# Editing a nanobody against a Photobacterium GIY-YIG domain-containing protein

The target, a GIY-YIG domain-containing protein from Photobacterium: MSEQQSDLESSESSLNTEKLWYVYLIRTRSNSLYCGVTVDVERRFKQHQTGKQGAKSLKGKGPLTLAWSECIGNKRQAMQIEYRIKRLVKAKKEALIQGKWQVTSLLDSI

The starting nanobody, numbered sequentially like the target: QVQLVESGGGSVQPGESLRLSCQASGRSVRNYIVAWYRQAPGKQRELVARIFLLGAAEYGDSAWGRFTISRDNTRNTVYLQMTSLNVEDTAVYYCNGLRQRYTPSGTIENYWGRGTQVTVSS

Predicted starting complex, target first:
């Protein structure tokens, strides 16, 4: 059961604070790649590894390894990157992991 | 291996404007989350503005509505346009570049400039 953050925390301060969001790739036993977003990569990866609060599509597909992650910015931007990465063929995701292209180049489609 | 050099600070009167520049060398500023922080004497360093990889920005409460952060990738520079300055804006302003990319051999990159002084006095 997830904890709910109260709006009191956001209303207490006049500071504009936002959690930093990450996009990540997890490699499965069969060498497939799973893409997700989170504010805490270590915690989310552990959830996937233990199977309890992890993604159903990763259940039973261990051992898992964290292949790549990167800090993107706010939630909306991280989700936009996640969406675009999910649609890539595996070879392109592998090239991202290897550093052959930068995640910011996903914005150069124009 | 990235150097960040701030410029554009100086002394101005209340109500005036300044533009700060943070020029990066060694790496493209495009791949970094870049932020301006400031620290007045006797105070903690506080976030002024941050620009994310995709160009969205966020602002500290003291800067909201008066300051604008922007990035020019062709000049490898991030700007802080400050308007309607008041004496409470007097501080050293620091540029920060952050890249948190993980691979099994990954590296966190976190760079700070030396700062530029902004003084607002009548």
């Amino acid at each position: 059961m997830s904890e709910q953050q109260s709006d009191l925390e956001s209303s207490e301060s006049s500071l504009n604070t936002e959690k930093l969001w990450y996009v990540y790739l997890i490699r499965t036993r069969s060498n497939s790649l799973y893409c997700g977003v989170t504010v805490d990569v270590e915690r989310r990866f552990k959830q996937h590894q233990t199977g309890k609060q992890g993604a159903k599509s990763l259940k039973g597909k261990g051992p898992l390894t964290l292949a790549w992650s990167e800090c993107i910015g706010n939630k909306r931007q991280a989700m936009q990157i996640e969406y675009r990465i999910k649609r890539l063929v595996k070879a392109k995701k592998e090239a991202l992991i290897q550093g052959k292209w930068q995640v910011t180049s996903l914005l150069d489609s124009i | 291996q990235v150097q960040l050099v701030e410029s554009g600070g100086g002394s101005v009167q209340p109500g005036e404007s300044l533009r700060l520049s943070c020029q990066a060398s060694g790496r493209s500023v495009r791949n970094y989350i870049v932020a301006w922080y400031r620290q007045a004497p006797g105070k903690q360093r506080e976030l002024v503005a941050r620009i994310f990889l995709l160009g969205a920005a966020e602002y500290g409460d003291s800067a909201w509505g008066r300051f604008t952060i922007s990035r020019d990738n062709t000049r490898n520079t991030v700007y802080l346009q400050m308007t309607s300055l008041n004496v409470e804006d007097t501080a050293v302003y620091y540029c920060n570049g952050l890249r948190q990319r993980y691979t099994p051999s990954g590296t966190i990159e976190n760079y700070w400039g030396r700062g530029t002084q902004v003084t607002v006095s009548s």

All structures and binding effects described here are computed predictions, not measurements.

## 1. L53R

L53R, in CDR2, scores far below the starting design, which remains the running best. The leucine rests against the target's I72 and T104, whereas the arginine variant cannot be placed on the target with confidence. A charged side chain is probably too costly to bury on this largely nonpolar patch.

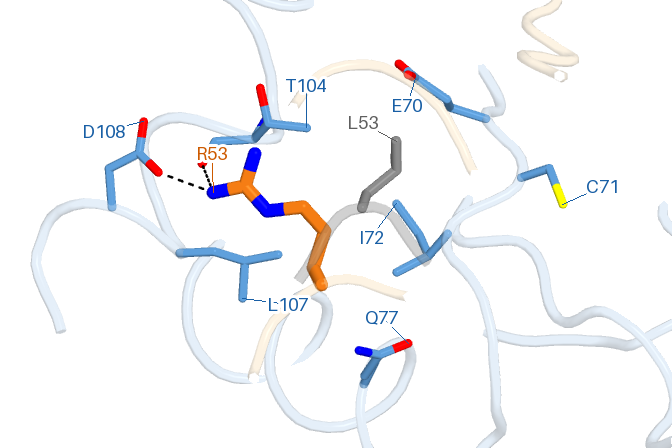
Close-up of L53R near target I72, T104 and L107, with the old side chain gray, the new one orange and target residues blue. The close-ups each come from a single predicted structure, whose polar contacts are dashed; a bond that most other predictions lack is treated as absent in the text.

## 2. F52L and Y59Q

Together, the CDR2 edits F52L and Y59Q score level with the running best and are not kept. The phenylalanine covers target L20 and G73; leucine keeps G73, while the nanobody's R50 takes over L20, perhaps compensating. Y59 only grazes target N16, so little is lost when glutamine makes no lasting contact.

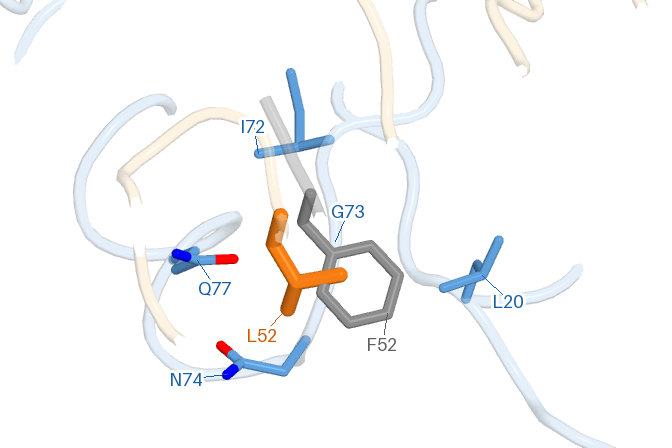
F52L with target L20, G73 and neighbors.

## 3. N31Y, L54Q and Y102L

Combining N31Y, L54Q and Y102L, one in each CDR, is expected to hurt and is set aside. Originally, N31 hydrogen-bonds to target T104, L54 nestles among target I72, Q77, I81 and L107, and Y102 lies against target L66. The variant has no reliable placement. Putting a polar amide into the hydrophobic site of L54 is a plausible cause, but the edits cannot be separated.

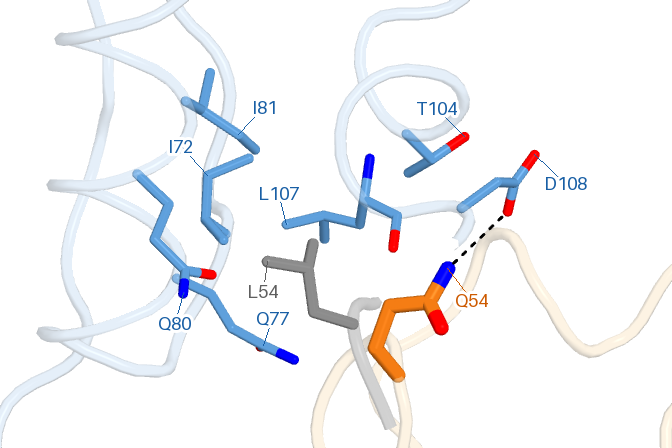
L54Q among target I72, Q77, I81 and L107.

## 4. F52L

F52L alone has no clear predicted effect, leaving the running best unchanged. Leucine touches target G73, N74 and Q77, and the nanobody's R50 again moves against target L20. The aromatic ring appears dispensable here.

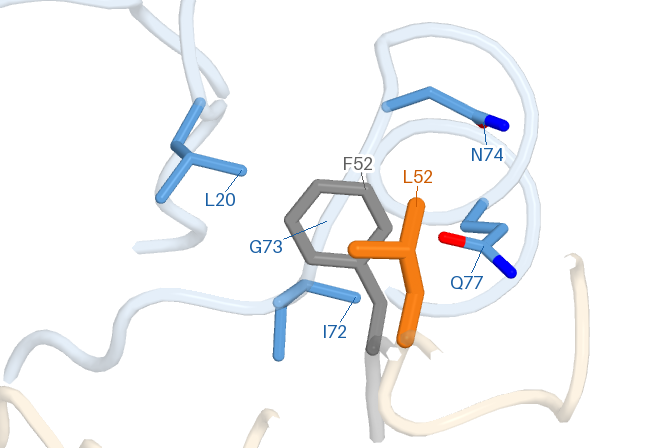
F52L beside target L20, G73, N74 and Q77.

## 5. Y102D

The predicted effect of Y102D, in CDR3, is strongly negative, and it is dropped. The tyrosine pairs its backbone with target S69, as neighboring strands do in a sheet, and lays its ring against target L66. With aspartate, no dependable complex emerges. A short, charged side chain cannot cover that leucine, and its poor strand propensity may also undermine the pairing.

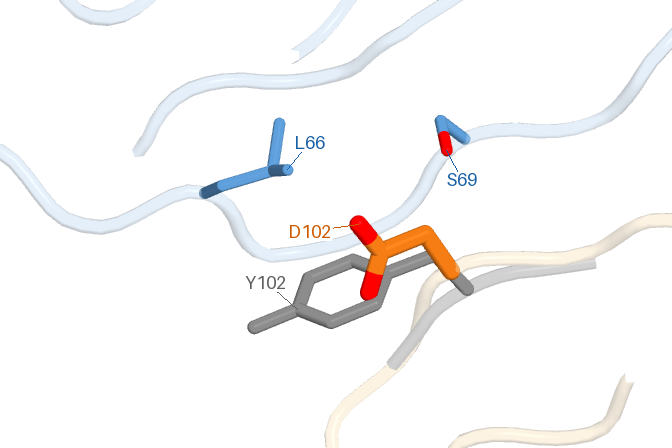
Y102D with target L66 and S69.

## 6. Q100I and P104I

The CDR3 pair Q100I and P104I scores above the running best and replaces it. Isoleucine at 100 trades glutamine's hydrogen bond to target Y22 for nonpolar contact with Y22 and C71, keeping the backbone bond to C71. At 104, proline only brushes target A67, whereas isoleucine reaches target Q98. The nanobody's Y102 also gains target A67.

Beta-branched residues favor extended backbones, so I100 may steady the strand pairing, though either edit could supply the gain.

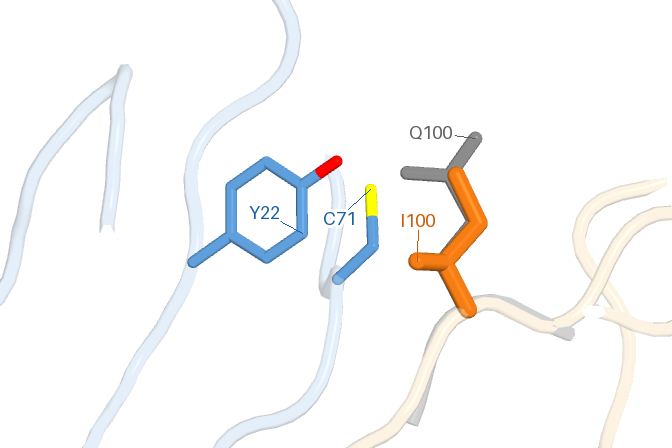
Q100I against target Y22 and C71.

## 7. F52G and L53W

F52G with L53W is expected to hurt, so neither is carried forward from this variant. Glycine gives up target L20 and G73 and merely skims Q77. Tryptophan keeps the leucine's partners, target I72 and T104, and adds E70 and V103. The nanobody's I33 gains target I72, but its L54 loses target I81. The bulky indole may be levering its neighbor out of place.

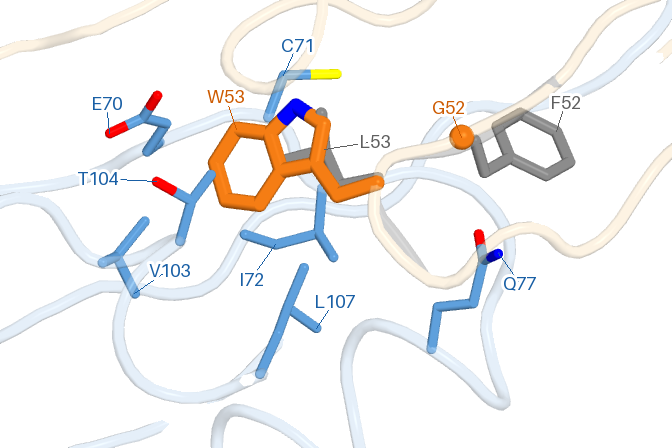
L53W and F52G near target E70, I72, V103 and T104, with the old binder laid onto the new pose.

## 8. F52G

By itself, F52G scores far above the running best and takes its place. Glycine makes only glancing contact with target I72, G73 and Q77, but its neighbors gain: the nanobody's I33 reaches target I72, and its R50 lies against target L20 and hydrogen-bonds to the backbone of target E18.

Removing the side chain seems to let the surfaces close up, which leucine may still be too large to allow. The result also points to L53W as the liability in the previous variant.

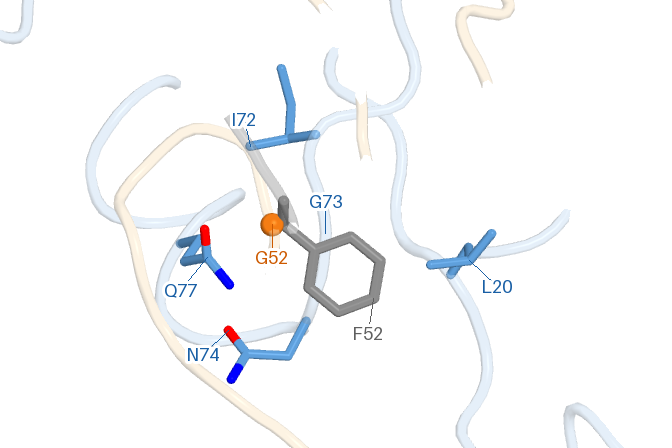
F52G facing target L20, I72, G73 and Q77.

## 9. L54H, I100H and Y102T

For L54H, I100H and Y102T together, the predicted effect is strongly negative, and the running best stands. H54 hydrogen-bonds to target Q80 but loses I81 and the backbone bond to Q77. H100 adds a hydrogen bond to target Y22. T102 bonds more extensively with target S69 but uncovers L66 and A67.

Elsewhere, the nanobody's T103 gains target W68, while its R50 and L53 lose their bonds to target E18 and Q77. The new polar contacts apparently fail to repay these losses, though no single edit can be blamed.

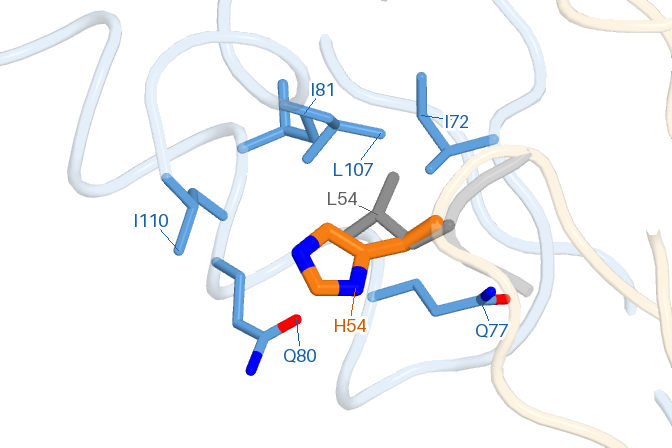
L54H near target Q77, Q80, I81 and L107.

## 10. R30D and I33R

R30D and I33R, both in CDR1, score far below the running best and are discarded. R30 forms a salt bridge with target D108 and bonds to the backbone of target T104; aspartate holds neither and would be repelled by D108. Arginine at 33 keeps target C71 but loses I72. The nanobody shifts, gaining CDR2 backbone bonds to target C71 and I72 while losing those to E18 and Q77. Either the charge reversal or a charge in the nonpolar center could be responsible.

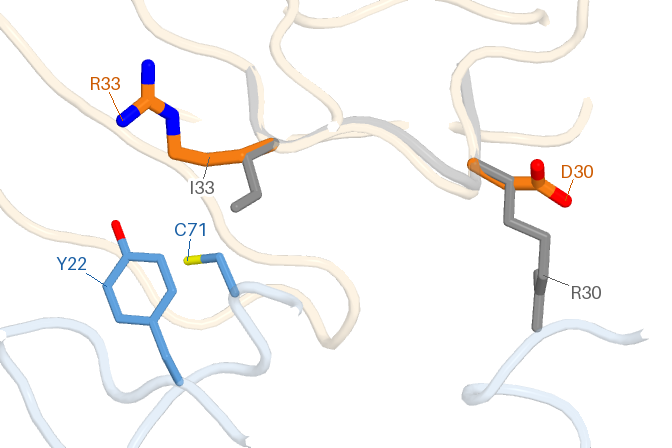
I33R and R30D with target Y22 and C71, the old binder laid onto the new pose.

## 11. I100F

I100F is expected to hurt badly and is not adopted. Isoleucine fits against target Y22 while its backbone pairs with target C71; with phenylalanine, the model finds no convincing binding position. Both are hydrophobic, so shape probably matters, with the ring a poor fit beside the paired strands.

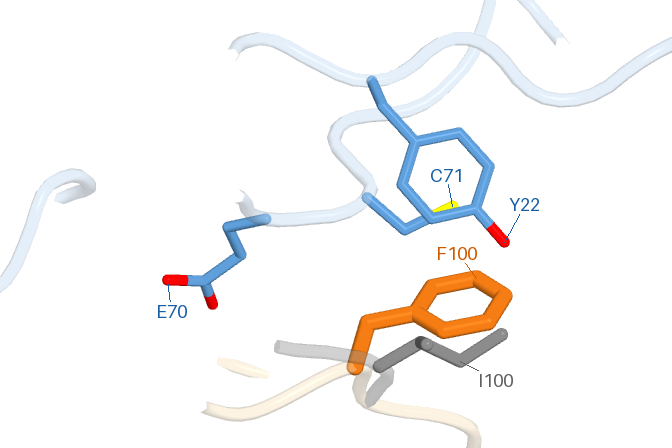
I100F near target Y22, E70 and C71, with the variant laid onto the earlier design's pose.

## 12. I100E and Y102W

A variant carrying I100E and Y102W scores far below the running best, which is retained. Glutamate preserves the contacts with target Y22 and C71 and adds a hydrogen bond to Y22. Tryptophan reproduces the tyrosine's contacts with target L66, A67 and S69. Only the backbone bond from the nanobody's L53 to target Q77 disappears, so contacts explain little. Partly burying a carboxylate near target E70 may be costly, but tryptophan cannot be cleared.

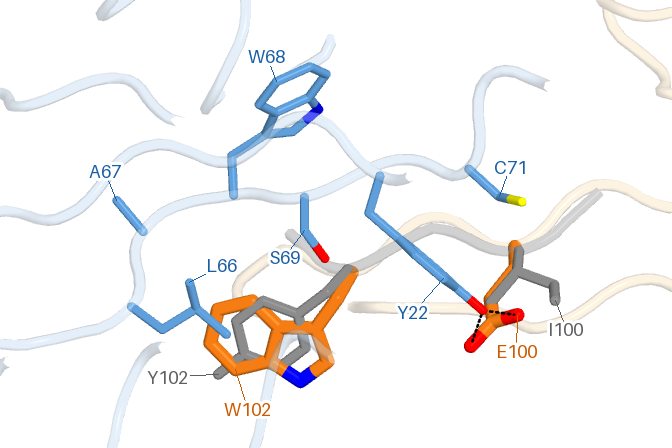
I100E and Y102W along target Y22, L66, A67, S69 and C71.

## 13. G106S

G106S, in CDR3, scores about the same as the running best and is left out. Neither glycine nor serine engages the target consistently, which probably explains the tolerance. The nanobody's E58 loses contact with target E18 at no evident cost.

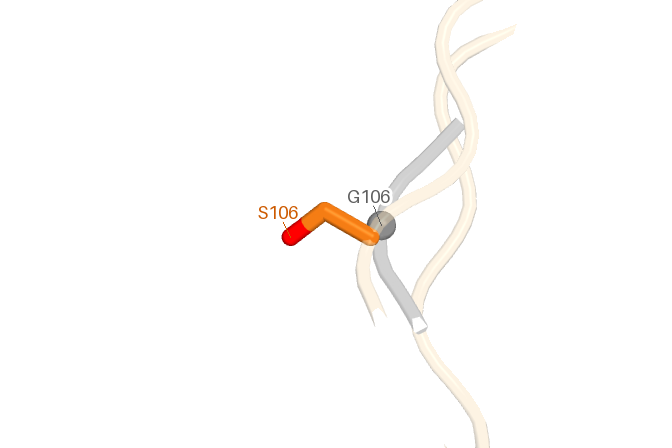
G106S, with no target residue close enough to be drawn.

## 14. N31D, A56S and T103S

The predicted effect of N31D, A56S and T103S is neutral, so the running best is unchanged. Aspartate retains asparagine's hydrogen bond to target T104, and S56 meets target Q77 as alanine does. S103, like threonine, only brushes target A67, W68 and I97. These conservative edits leave each residue doing much the same job.

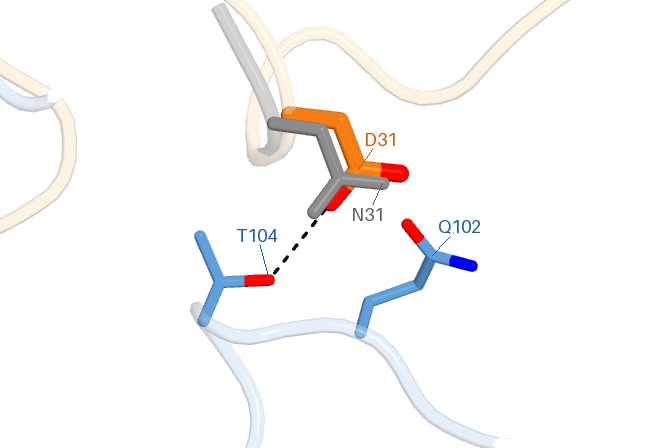
N31D beside target Q102 and T104.

## 15. R50Y

R50Y, in CDR2, is expected to make little difference and is not kept. Arginine hydrogen-bonds to target N16 and the E18 backbone and touches L20; tyrosine lies against E18 and L20 without those bonds. The nanobody moves, bringing its framework residues Y37 and L47 onto target L15 and ending the like-charge approach of its E58 to target E18. CDR2 meanwhile loses some hold on target Q77 and Q80. The gains and losses seem to cancel.

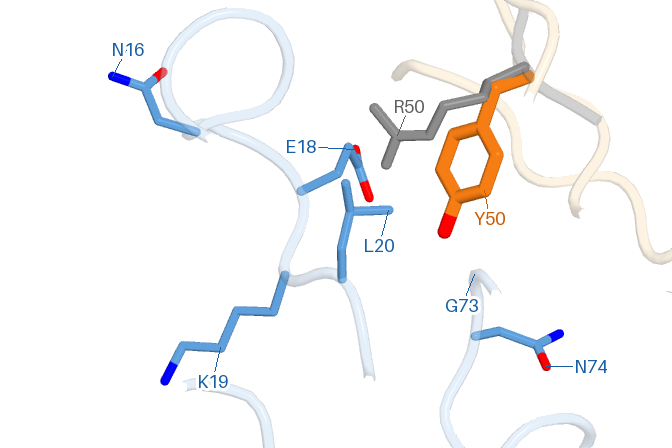
R50Y near target N16, E18 and L20.

## 16. I100T and R101E

Pairing I100T with R101E in CDR3 has a large negative predicted effect, and both are dropped. In the running best, I100 touches target Y22 and R101 lies along target E70; the variant's placement is too uncertain to read. Threonine keeps the beta branch but is more polar, while glutamate would put a negative charge beside E70. Repulsion is an appealing explanation, although this variant does not isolate it.

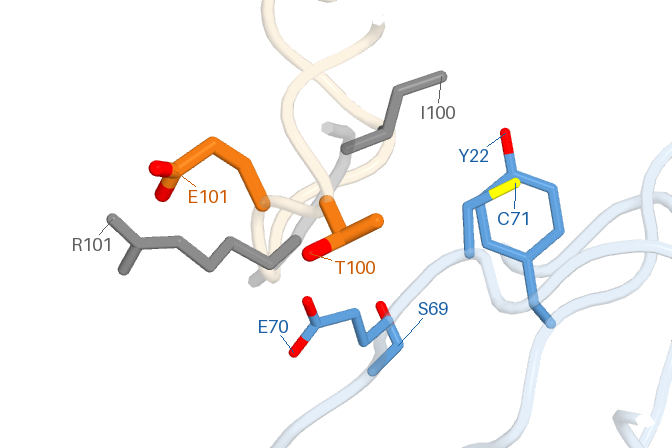
I100T and R101E near target Y22, E70 and C71, with the variant laid onto the earlier design's pose.

## 17. R30W, A56T and I100F

R30W, A56T and I100F together score far below the running best and go no further. Tryptophan hardly reaches target T104 and forfeits the salt bridge to target D108. T56 adds a hydrogen bond to target Q77, and F100 contacts target Y22 and C71. However, the nanobody shifts, and its L53 and L54 lose their backbone bonds to Q77. I100F alone already scores poorly, so the cost of the other edits is uncertain.

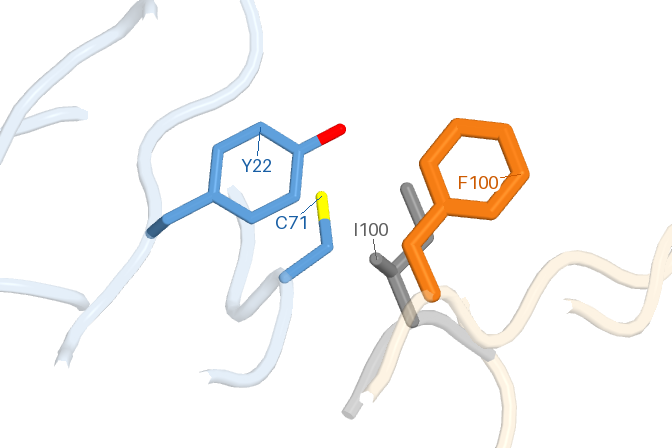
I100F with target Y22 and C71, the old binder laid onto the new pose.

## 18. A56V, I100V and G106S

The combination of A56V, I100V and G106S is expected to help and becomes the running best. V56 stays against target Q77, offering more nonpolar surface than alanine. V100 keeps the contact with target Y22 and the backbone bond to C71. S106 remains unengaged, and the nanobody's E58 shifts its packing from target E18 to N74.

Since G106S alone is neutral, one or both valines probably account for the gain. A subtly better fit is plausible, but the contacts change too little to show it.

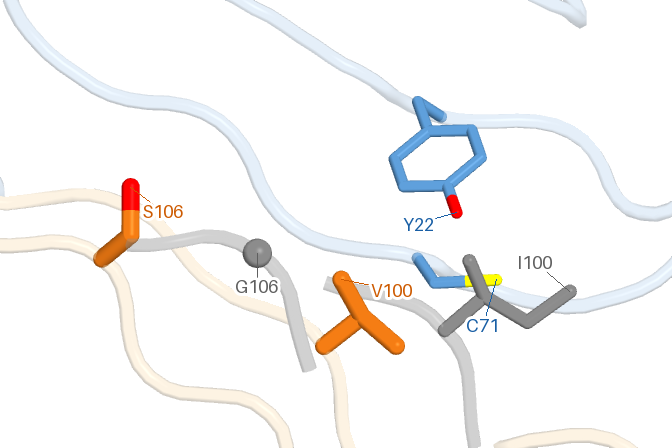
I100V and G106S, with target Y22 and C71.

## 19. N31D, E58I and R101S

With N31D, E58I and R101S, the predicted effect is strongly negative, and the running best holds. D31 still bonds to target T104. I58 removes a like-charge pairing with target E18 but leaves N74. S101 hydrogen-bonds to target E70 and the S69 backbone, where arginine lies along E70.

The nanobody shifts, losing its CDR2 backbone bonds to target Q77 and the contact between its Y102 and target L66. N31D is tolerated in variant 14, so suspicion falls on the other two edits.

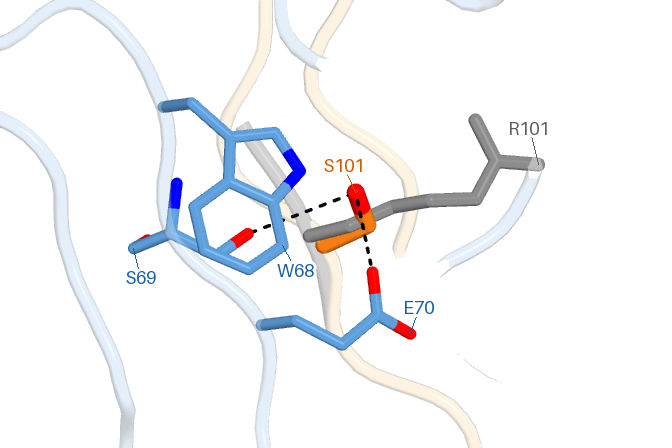
R101S beside target W68, S69 and E70.

## What the target wants from a binder

The overall best is variant 18, which carries F52G, A56V, Q100V, P104I and G106S and scores far above the start, with a confidently modelled interface.

Its sequence: QVQLVESGGGSVQPGESLRLSCQASGRSVRNYIVAWYRQAPGKQRELVARIGLLGVAEYGDSAWGRFTISRDNTRNTVYLQMTSLNVEDTAVYYCNGLRVRYTISSTIENYWGRGTQVTVSS

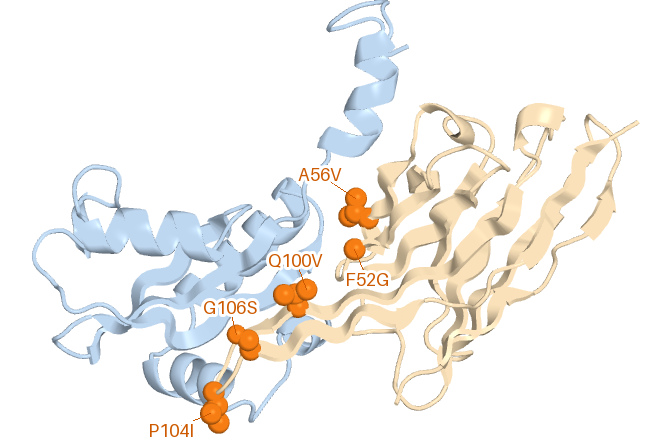
The whole final complex, with the target pale blue, the binder pale orange and side chains that differ from the start as orange spheres.

The predictions favor a CDR3 that pairs its backbone with target S69 and C71. Nanobody position 100 suits a compact, beta-branched hydrophobe, valine or isoleucine, against target Y22, while tyrosine at 102 covers target L66 and A67.

In CDR2, they favor glycine at 52, the clearest single gain, which appears to let the nanobody's I33 and R50 settle against target I72 and L20. Leucines at 53 and 54 fill the nonpolar surface around target I72, I81 and L107, with their backbones bonded to target Q77, and valine fits alongside at 56.

Around these contacts, the favored design keeps R30 facing target D108, and R99 and R101 beside target E70, although none of these arginines is tested alone. Nanobody positions 31, 50, 59, 103 and 106 tolerate the edits seen in the neutral variants.

The predictions argue against arginine or tryptophan at 53, phenylalanine at 100 and aspartate at 102. They also discourage combinations that strip away those arginines or trade hydrophobic cover for hydrogen bonds, and extra contacts alone do not make a variant score higher.